# Fitting a minibinder to a bromodomain surface

How can a small helical protein grip a surface where aromatic and aliphatic side chains lie among arginines, a lysine and an aspartate? Covering nonpolar groups is favorable, but stripping water from charges is costly unless they find partners. This site on a bromodomain-containing protein from Bilateria poses that problem to a 93-residue minibinder. None of these binders has been made or assayed; all structures and binding effects are predictions.

Target sequence: MYSSYEYSYPHSKEQQPIDPEQLFMTLKNILQQVKSHAAAWPFQKPVDKCEAPDYYDHIKFPMDLKSMQDRLKNRYYVHKRIFTADMTRIFSNCRAYNDPDTEYYKCANTLEKFLHQKLKEFKLLD

Starting binder: RSELSEEEQERLVQIIRDALEEAREAAEEGEDALIVQQGFFAQGLRRSKLRVTPEGVREAYRRAAREEGLEDEPPEEAEERIRLLLEAVRAVQ

This is the structural model for those sequences.
């Protein structure tokens, strides 16, 4: 009787029924371009605990570009929002762990702007 | 005469259980649990190479939900979760 009536379906789920193969190919292209970007070097692989011993005490949901590539290959990205959520997770983890004046933090901001440009170019912005 | 053996159906149930667990953890972090559930299911189904039917998925969901303590979930929520799993089947198969 309560909440299910008031919040059942956000319209965003129905805005773009995207062909699954088209979405896959588009996300593959975007991911490849992000991985090739000069600012992507801090995010290519999972954070090494030896280099940041306390990282996994603070970051509960790690993400990196290699993990995203594996997910893409296994067809995890069946919606644009889950792809952008993983990318955003990479950047937010970086900004949460590192000080704003570090090179890591600056790379996250730069790469996120690049991602946003690509999402706009391929019409994947909400 | 089923499309999946009982062993294969049990594997399907486990894939759904794992997706439900990941979705629950995602919700704790403010992520969209339904999309995370869908993504983990798609990935698990792809890796398993199982070929499934809508009826097999519905049955497996009901078993997984029961085993994860979700038997009391609202029917509308269960149907939405199932609908998204079936959408993932179409994307993977």

Each mutant is built on, and compared with, the current lead, initially the starting binder. Target residues are always identified as such; all others belong to the binder.

## Q38A

Problem. Q38, in helix 2, rests against target V78. What does trimming it to alanine do?

Solution. The mutant is expected to be a much stronger binder and becomes the current lead. A38 only grazes target V78, the binder shifts, and A91 loses contact with target P20. Removing a long polar side chain may let the helix settle better against this nonpolar spot.

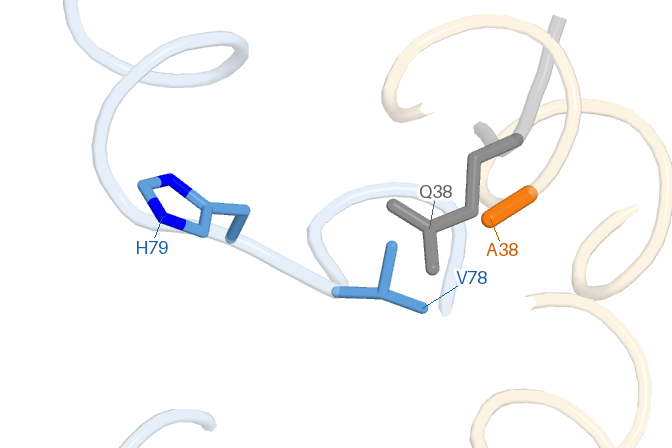
Q38A beside target V78 and H79, with the old side chain gray, the new one orange and target residues blue. Only one of the repeated predictions is pictured each time, with dashes for its possible hydrogen bonds; the text goes by what most predictions agree on, which may be fewer bonds.

## E29Q/F40Y

Problem. What follows from neutralizing E29 in helix 1 and adding a hydroxyl to F40 in helix 2?

Solution. A much weaker binder is expected, so the lead stands. Q29 still touches target F61 but loses glutamate's salt bridge to target R89. Y40 stays against target Y76 and gains a hydrogen bond to target R71 as the pose shifts. Neither replacement can be blamed individually, but an added hydrogen bond clearly guarantees nothing.

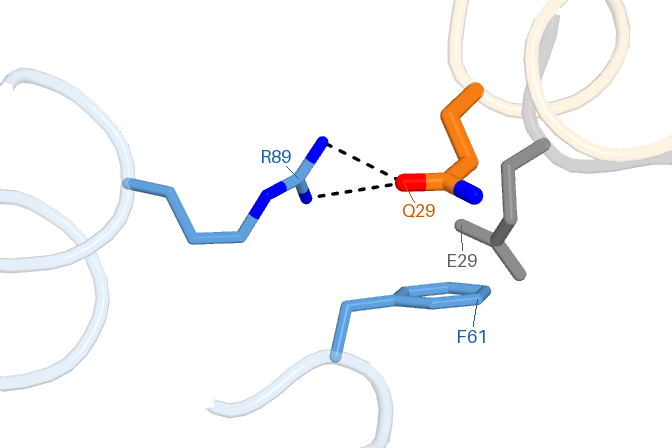
E29Q with target F61 and R89.

## V36A/R47Q/A88N

Problem. How does the binder fare with a smaller residue at 36, a neutral one at 47 and a polar one at 88?

Solution. It is expected to bind far more weakly and is discarded. In the lead, V36 brushes target Y76 and I82, R47 lies against target N74, and A88 in helix 4 skims target V78. The mutant cannot be placed reliably, leaving the cause unresolved.

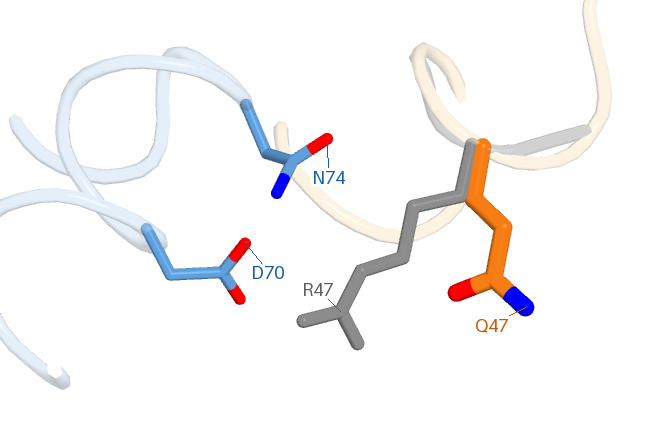
R47Q overlaid on the earlier pose, near target D70 and N74.

## E31N/D32E/R46E

Problem. Suppose loop residue 31 loses its charge, its acidic neighbor lengthens, and the charge at 46 reverses. What happens?

Solution. The prediction is a far weaker binder, and the lead is kept. E31 and D32 originally pair with target R89 and R81, respectively, while R46 touches target N74 and R75. Glutamate at 46 might seem suited to the nearby arginine, but no dependable pose emerges. Disturbing both loop salt bridges is one possible cause.

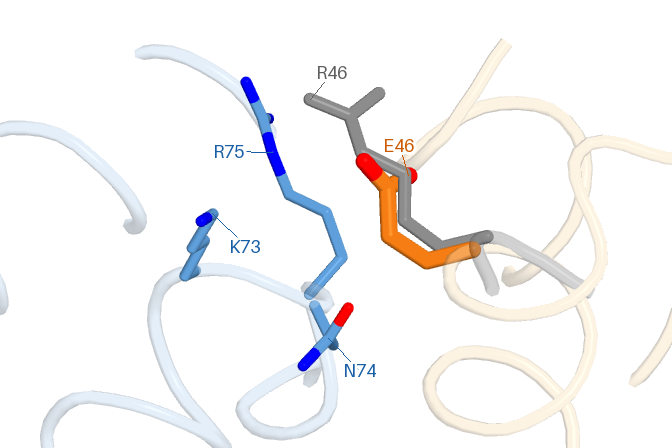
R46E overlaid on the earlier pose, near target K73, N74 and R75.

## E29D/I35V

Problem. Each replacement removes one methylene group. Does that matter?

Solution. Yes: this mutant is expected to be a much weaker binder and is dropped. D29 retains the contacts with target F61 and R89. In a shifted pose, residue 35 of helix 2 keeps target I82 but trades target H79 for R81. The shorter side chains may reach their partners only from a less favorable position.

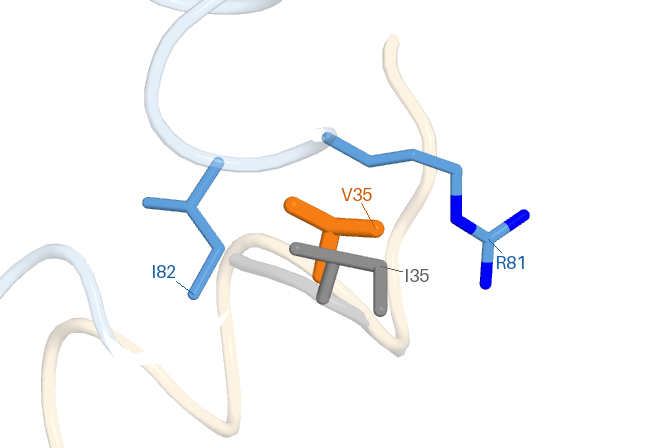
I35V with target R81 and I82, the old binder overlaid on the new pose.

## D32N

Problem. Can an amide of similar size stand in for this loop carboxylate?

Solution. Predicted binding is far weaker, so D32 stays. Its salt bridge to target R81 disappears, and N32 finds no lasting partner. The binder moves, bringing I35 against target R81. This lone replacement suggests that the negative charge matters here.

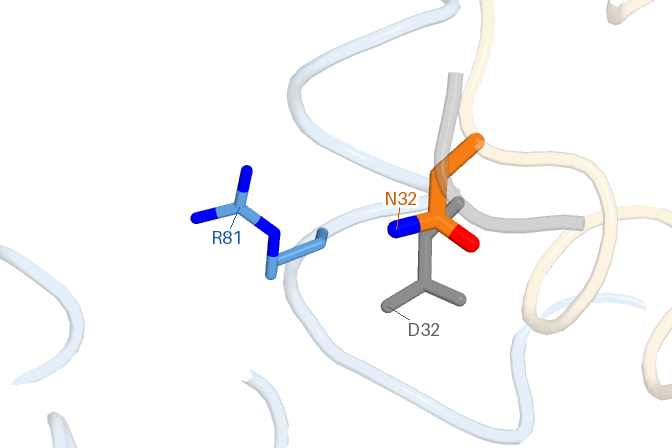
D32N with target R81.

## E29Q/I35L

Problem. What if glutamine at 29 is paired with leucine at 35?

Solution. The pair is expected to give a much stronger binder, which becomes the current lead. Q29 keeps target F61 without the salt bridge to target R89, while L35 contacts target H79 and R81 instead of H79 and I82. Leucine branches farther from the backbone and may fit better along the arginine's nonpolar stem. Since E29Q also appears in an unfavorable mutant, I35L is the likelier contributor, though it is not isolated.

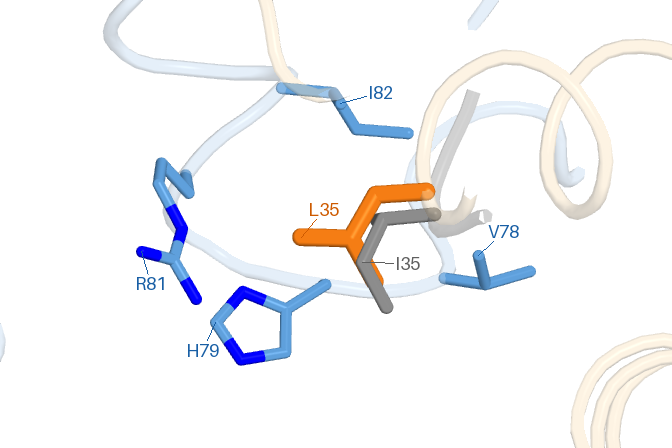
I35L among target V78, H79, R81 and I82.

## E28P

Problem. What does proline do at this position in helix 1?

Solution. Expected binding is about the same, and E28 is retained. Glutamate has no steady partner, whereas P28 meets target F61; meanwhile, R47 loses target N74. The gain and loss may offset each other.

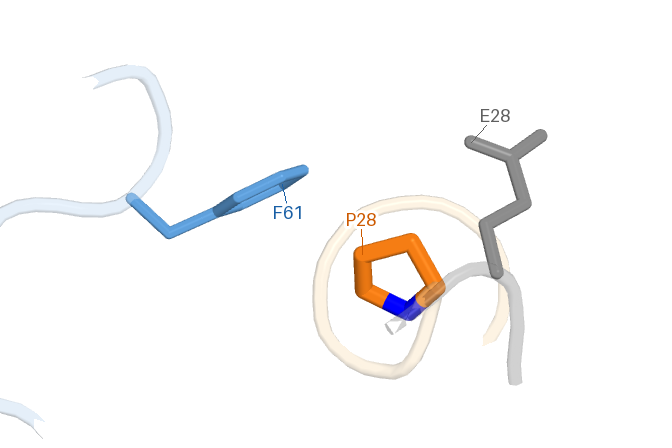
E28P with target F61.

## L35V/V92L

Problem. How does exchanging leucine and valine between helices 2 and 4 turn out?

Solution. A far weaker binder is predicted, leaving the lead unchanged. Beforehand, L35 sits against target H79 and R81, and V92 just reaches target R75. Afterward there is no trustworthy pose. Valine at 35 again comes under suspicion, although V92L could contribute.

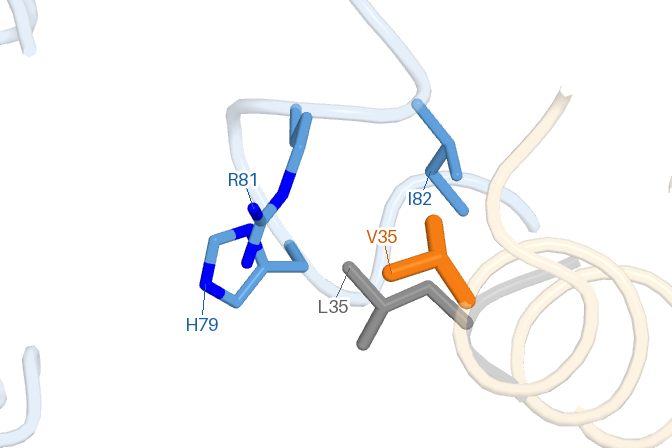
L35V overlaid on the earlier pose, near target H79, R81 and I82.

## S2P/E31Y/R47K

Problem. Consider proline near the amino terminus, tyrosine in the loop and lysine at 47. What is their combined effect?

Solution. This mutant is expected to be a stronger binder, and all three replacements carry forward. Residue 31 gives up its salt bridge to target R89, but tyrosine lies against target F61 and A85 and hydrogen-bonds to target D86. Q29 gains a backbone hydrogen bond with target R89. Residue 2 still has no steady contact, and K47 touches target N74 as arginine does, so Y31 is the most plausible, though unproven, source of the gain.

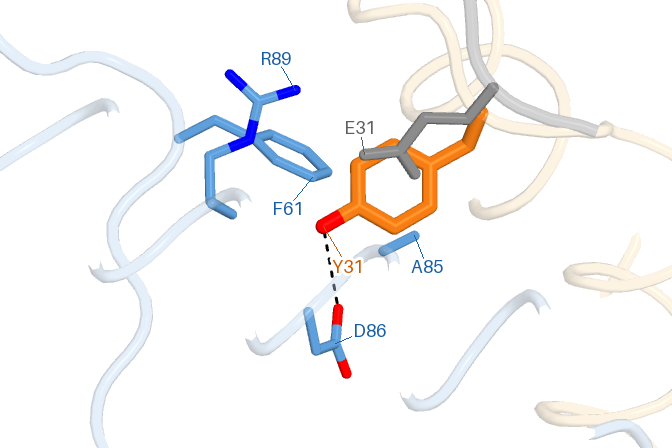
E31Y among target F61, A85, D86 and R89.

## R46M

Problem. R46 sits near the like charge of target R75. What does uncharged methionine change?

Solution. The mutant is expected to bind about equally well, so R46 remains. M46 preserves packing with target N74 and R75 but loses a hydrogen bond to the backbone of target K73. Relief from repulsion may balance that loss.

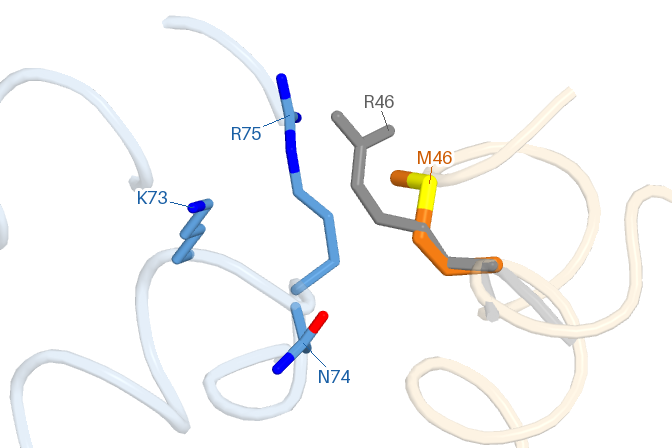
R46M with target K73, N74 and R75.

## Y31F/R46L/K47R

Problem. What results from removing the hydroxyl at 31, placing leucine at 46 and restoring arginine at 47?

Solution. The expected result is a weaker binder, which is not adopted. F31 keeps target A85 and meets target R89, but loses target F61 and the hydrogen bond to target D86. L46 retains packing without the bond to target K73, and R47 only grazes target N74. Q29 exchanges its backbone hydrogen bond with target R89 for another to the same residue. The missing hydroxyl may matter, but its effect is not separable.

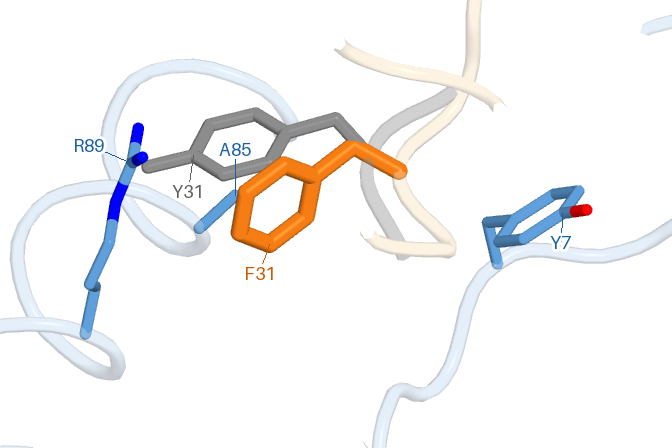
Y31F with target Y7, A85 and R89, the old binder overlaid on the new pose.

## G39W/R46H/K47L

Problem. Helix 2 receives tryptophan, histidine and leucine together. How does binding respond?

Solution. It is predicted to weaken greatly, and the lead holds. G39 lies close to target Y76, V78 and I82, where an indole ring probably lacks room. The contacts of R46 and K47 around target N74 are also at risk. Without a credible mutant pose, crowding remains an inference.

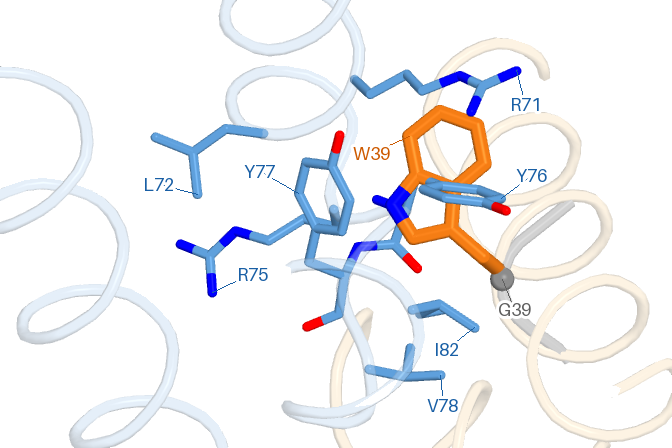
G39W overlaid on the earlier pose, near target residues including Y76, V78 and I82.

## A42N

Problem. A42, in helix 2, lightly touches target N74, R75 and V78. What does asparagine do here?

Solution. It is expected to make a much weaker binder, so alanine stays. N42 presses against target R75 and V78 and hydrogen-bonds to the backbone of target R75. These added contacts do not explain the decline; burying the amide may cost more than one bond repays.

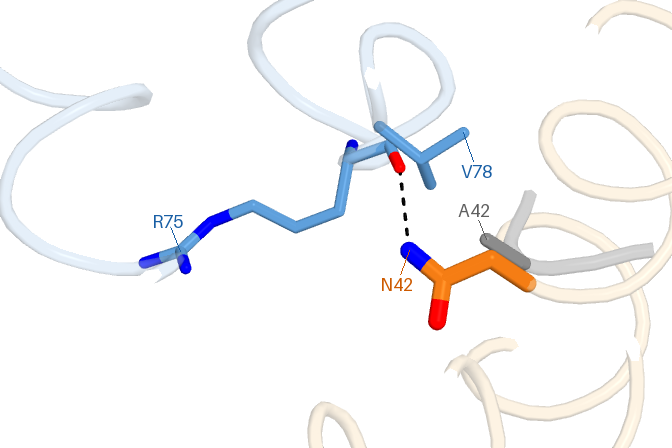
A42N with target R75 and V78.

## L35V/V36A/K47E

Problem. What happens when two adjacent nonpolar residues shrink and the charge at 47 flips?

Solution. The mutant is set aside as a far weaker predicted binder. In the lead, L35 meets target H79 and R81, V36 skims target Y76 and I82, and K47 touches target N74. No reliable new pose is available. Every mutant with V35 or A36 fares poorly, though always alongside other replacements.

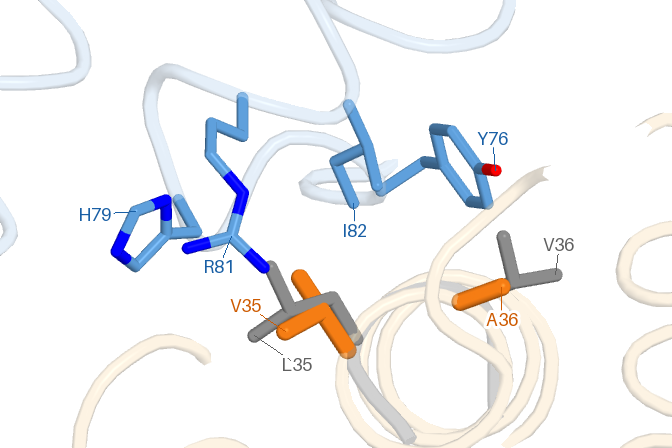
L35V/V36A overlaid on the earlier pose, near target Y76, H79, R81 and I82.

## L35A/F40M/K47R

Problem. How do alanine at 35, methionine at 40 and arginine at 47 perform together?

Solution. A much weaker binder is expected, and none is kept. A35 retains target R81 but loses target H79, M40 scarcely reaches target Y76, and R47 has no steady partner. The pose shifts: A26 meets target F61, Y31 trades target A85 and D86 for target R89 and N93, and Q29 loses its backbone hydrogen bond. Reduced packing along helix 2 plausibly unsettles the loop too.

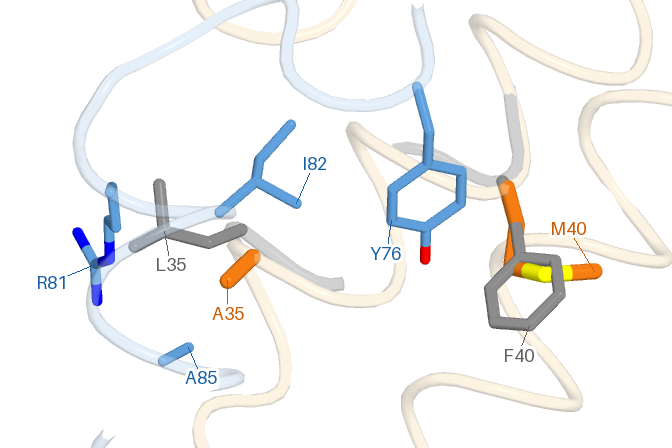
L35A/F40M with target Y76, R81, I82 and A85, the old binder overlaid on the new pose.

## S2P/E29Q/E31Y/I35L/Q38A/R47K

The best design is the lead established by S2P/E31Y/R47K. With six replacements in all, it has a confidently modelled interface and is expected to be a much stronger binder than the start.

Final sequence: RPELSEEEQERLVQIIRDALEEAREAAEQGYDALLVQAGFFAQGLRKSKLRVTPEGVREAYRRAAREEGLEDEPPEEAEERIRLLLEAVRAVQ

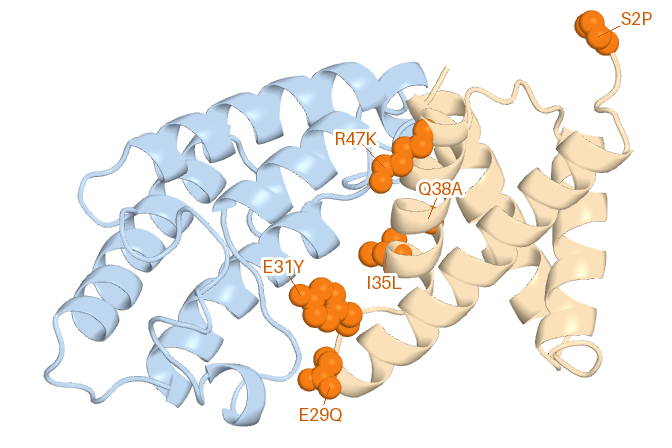
The final complex, with the target pale blue, the binder pale orange and side chains that differ from the start as orange spheres.

## What this target wants

The predictions favor a closely seated helix 2 beside a loop with specific polar partners. In the loop, they favor aspartate at 32 for target R81 and, probably, tyrosine at 31 for target F61, A85 and D86. Nearby Q29 meets target F61 and R89 without needing a charge.

Along helix 2, the favored design places leucine at 35 against target H79 and R81, and phenylalanine at 40 against target Y76. The long side chains Q43, R46 and K47 gather around target N74, with methionine serving about as well at 46. In helix 4, A91 touches target P20.

The predictions also favor small residues at 38, 42 and probably 39. They argue against neutralizing D32 and, less directly, against shortening residue 35 or replacing F40. Extra contacts alone are a poor guide when a larger side chain may keep the helix from settling.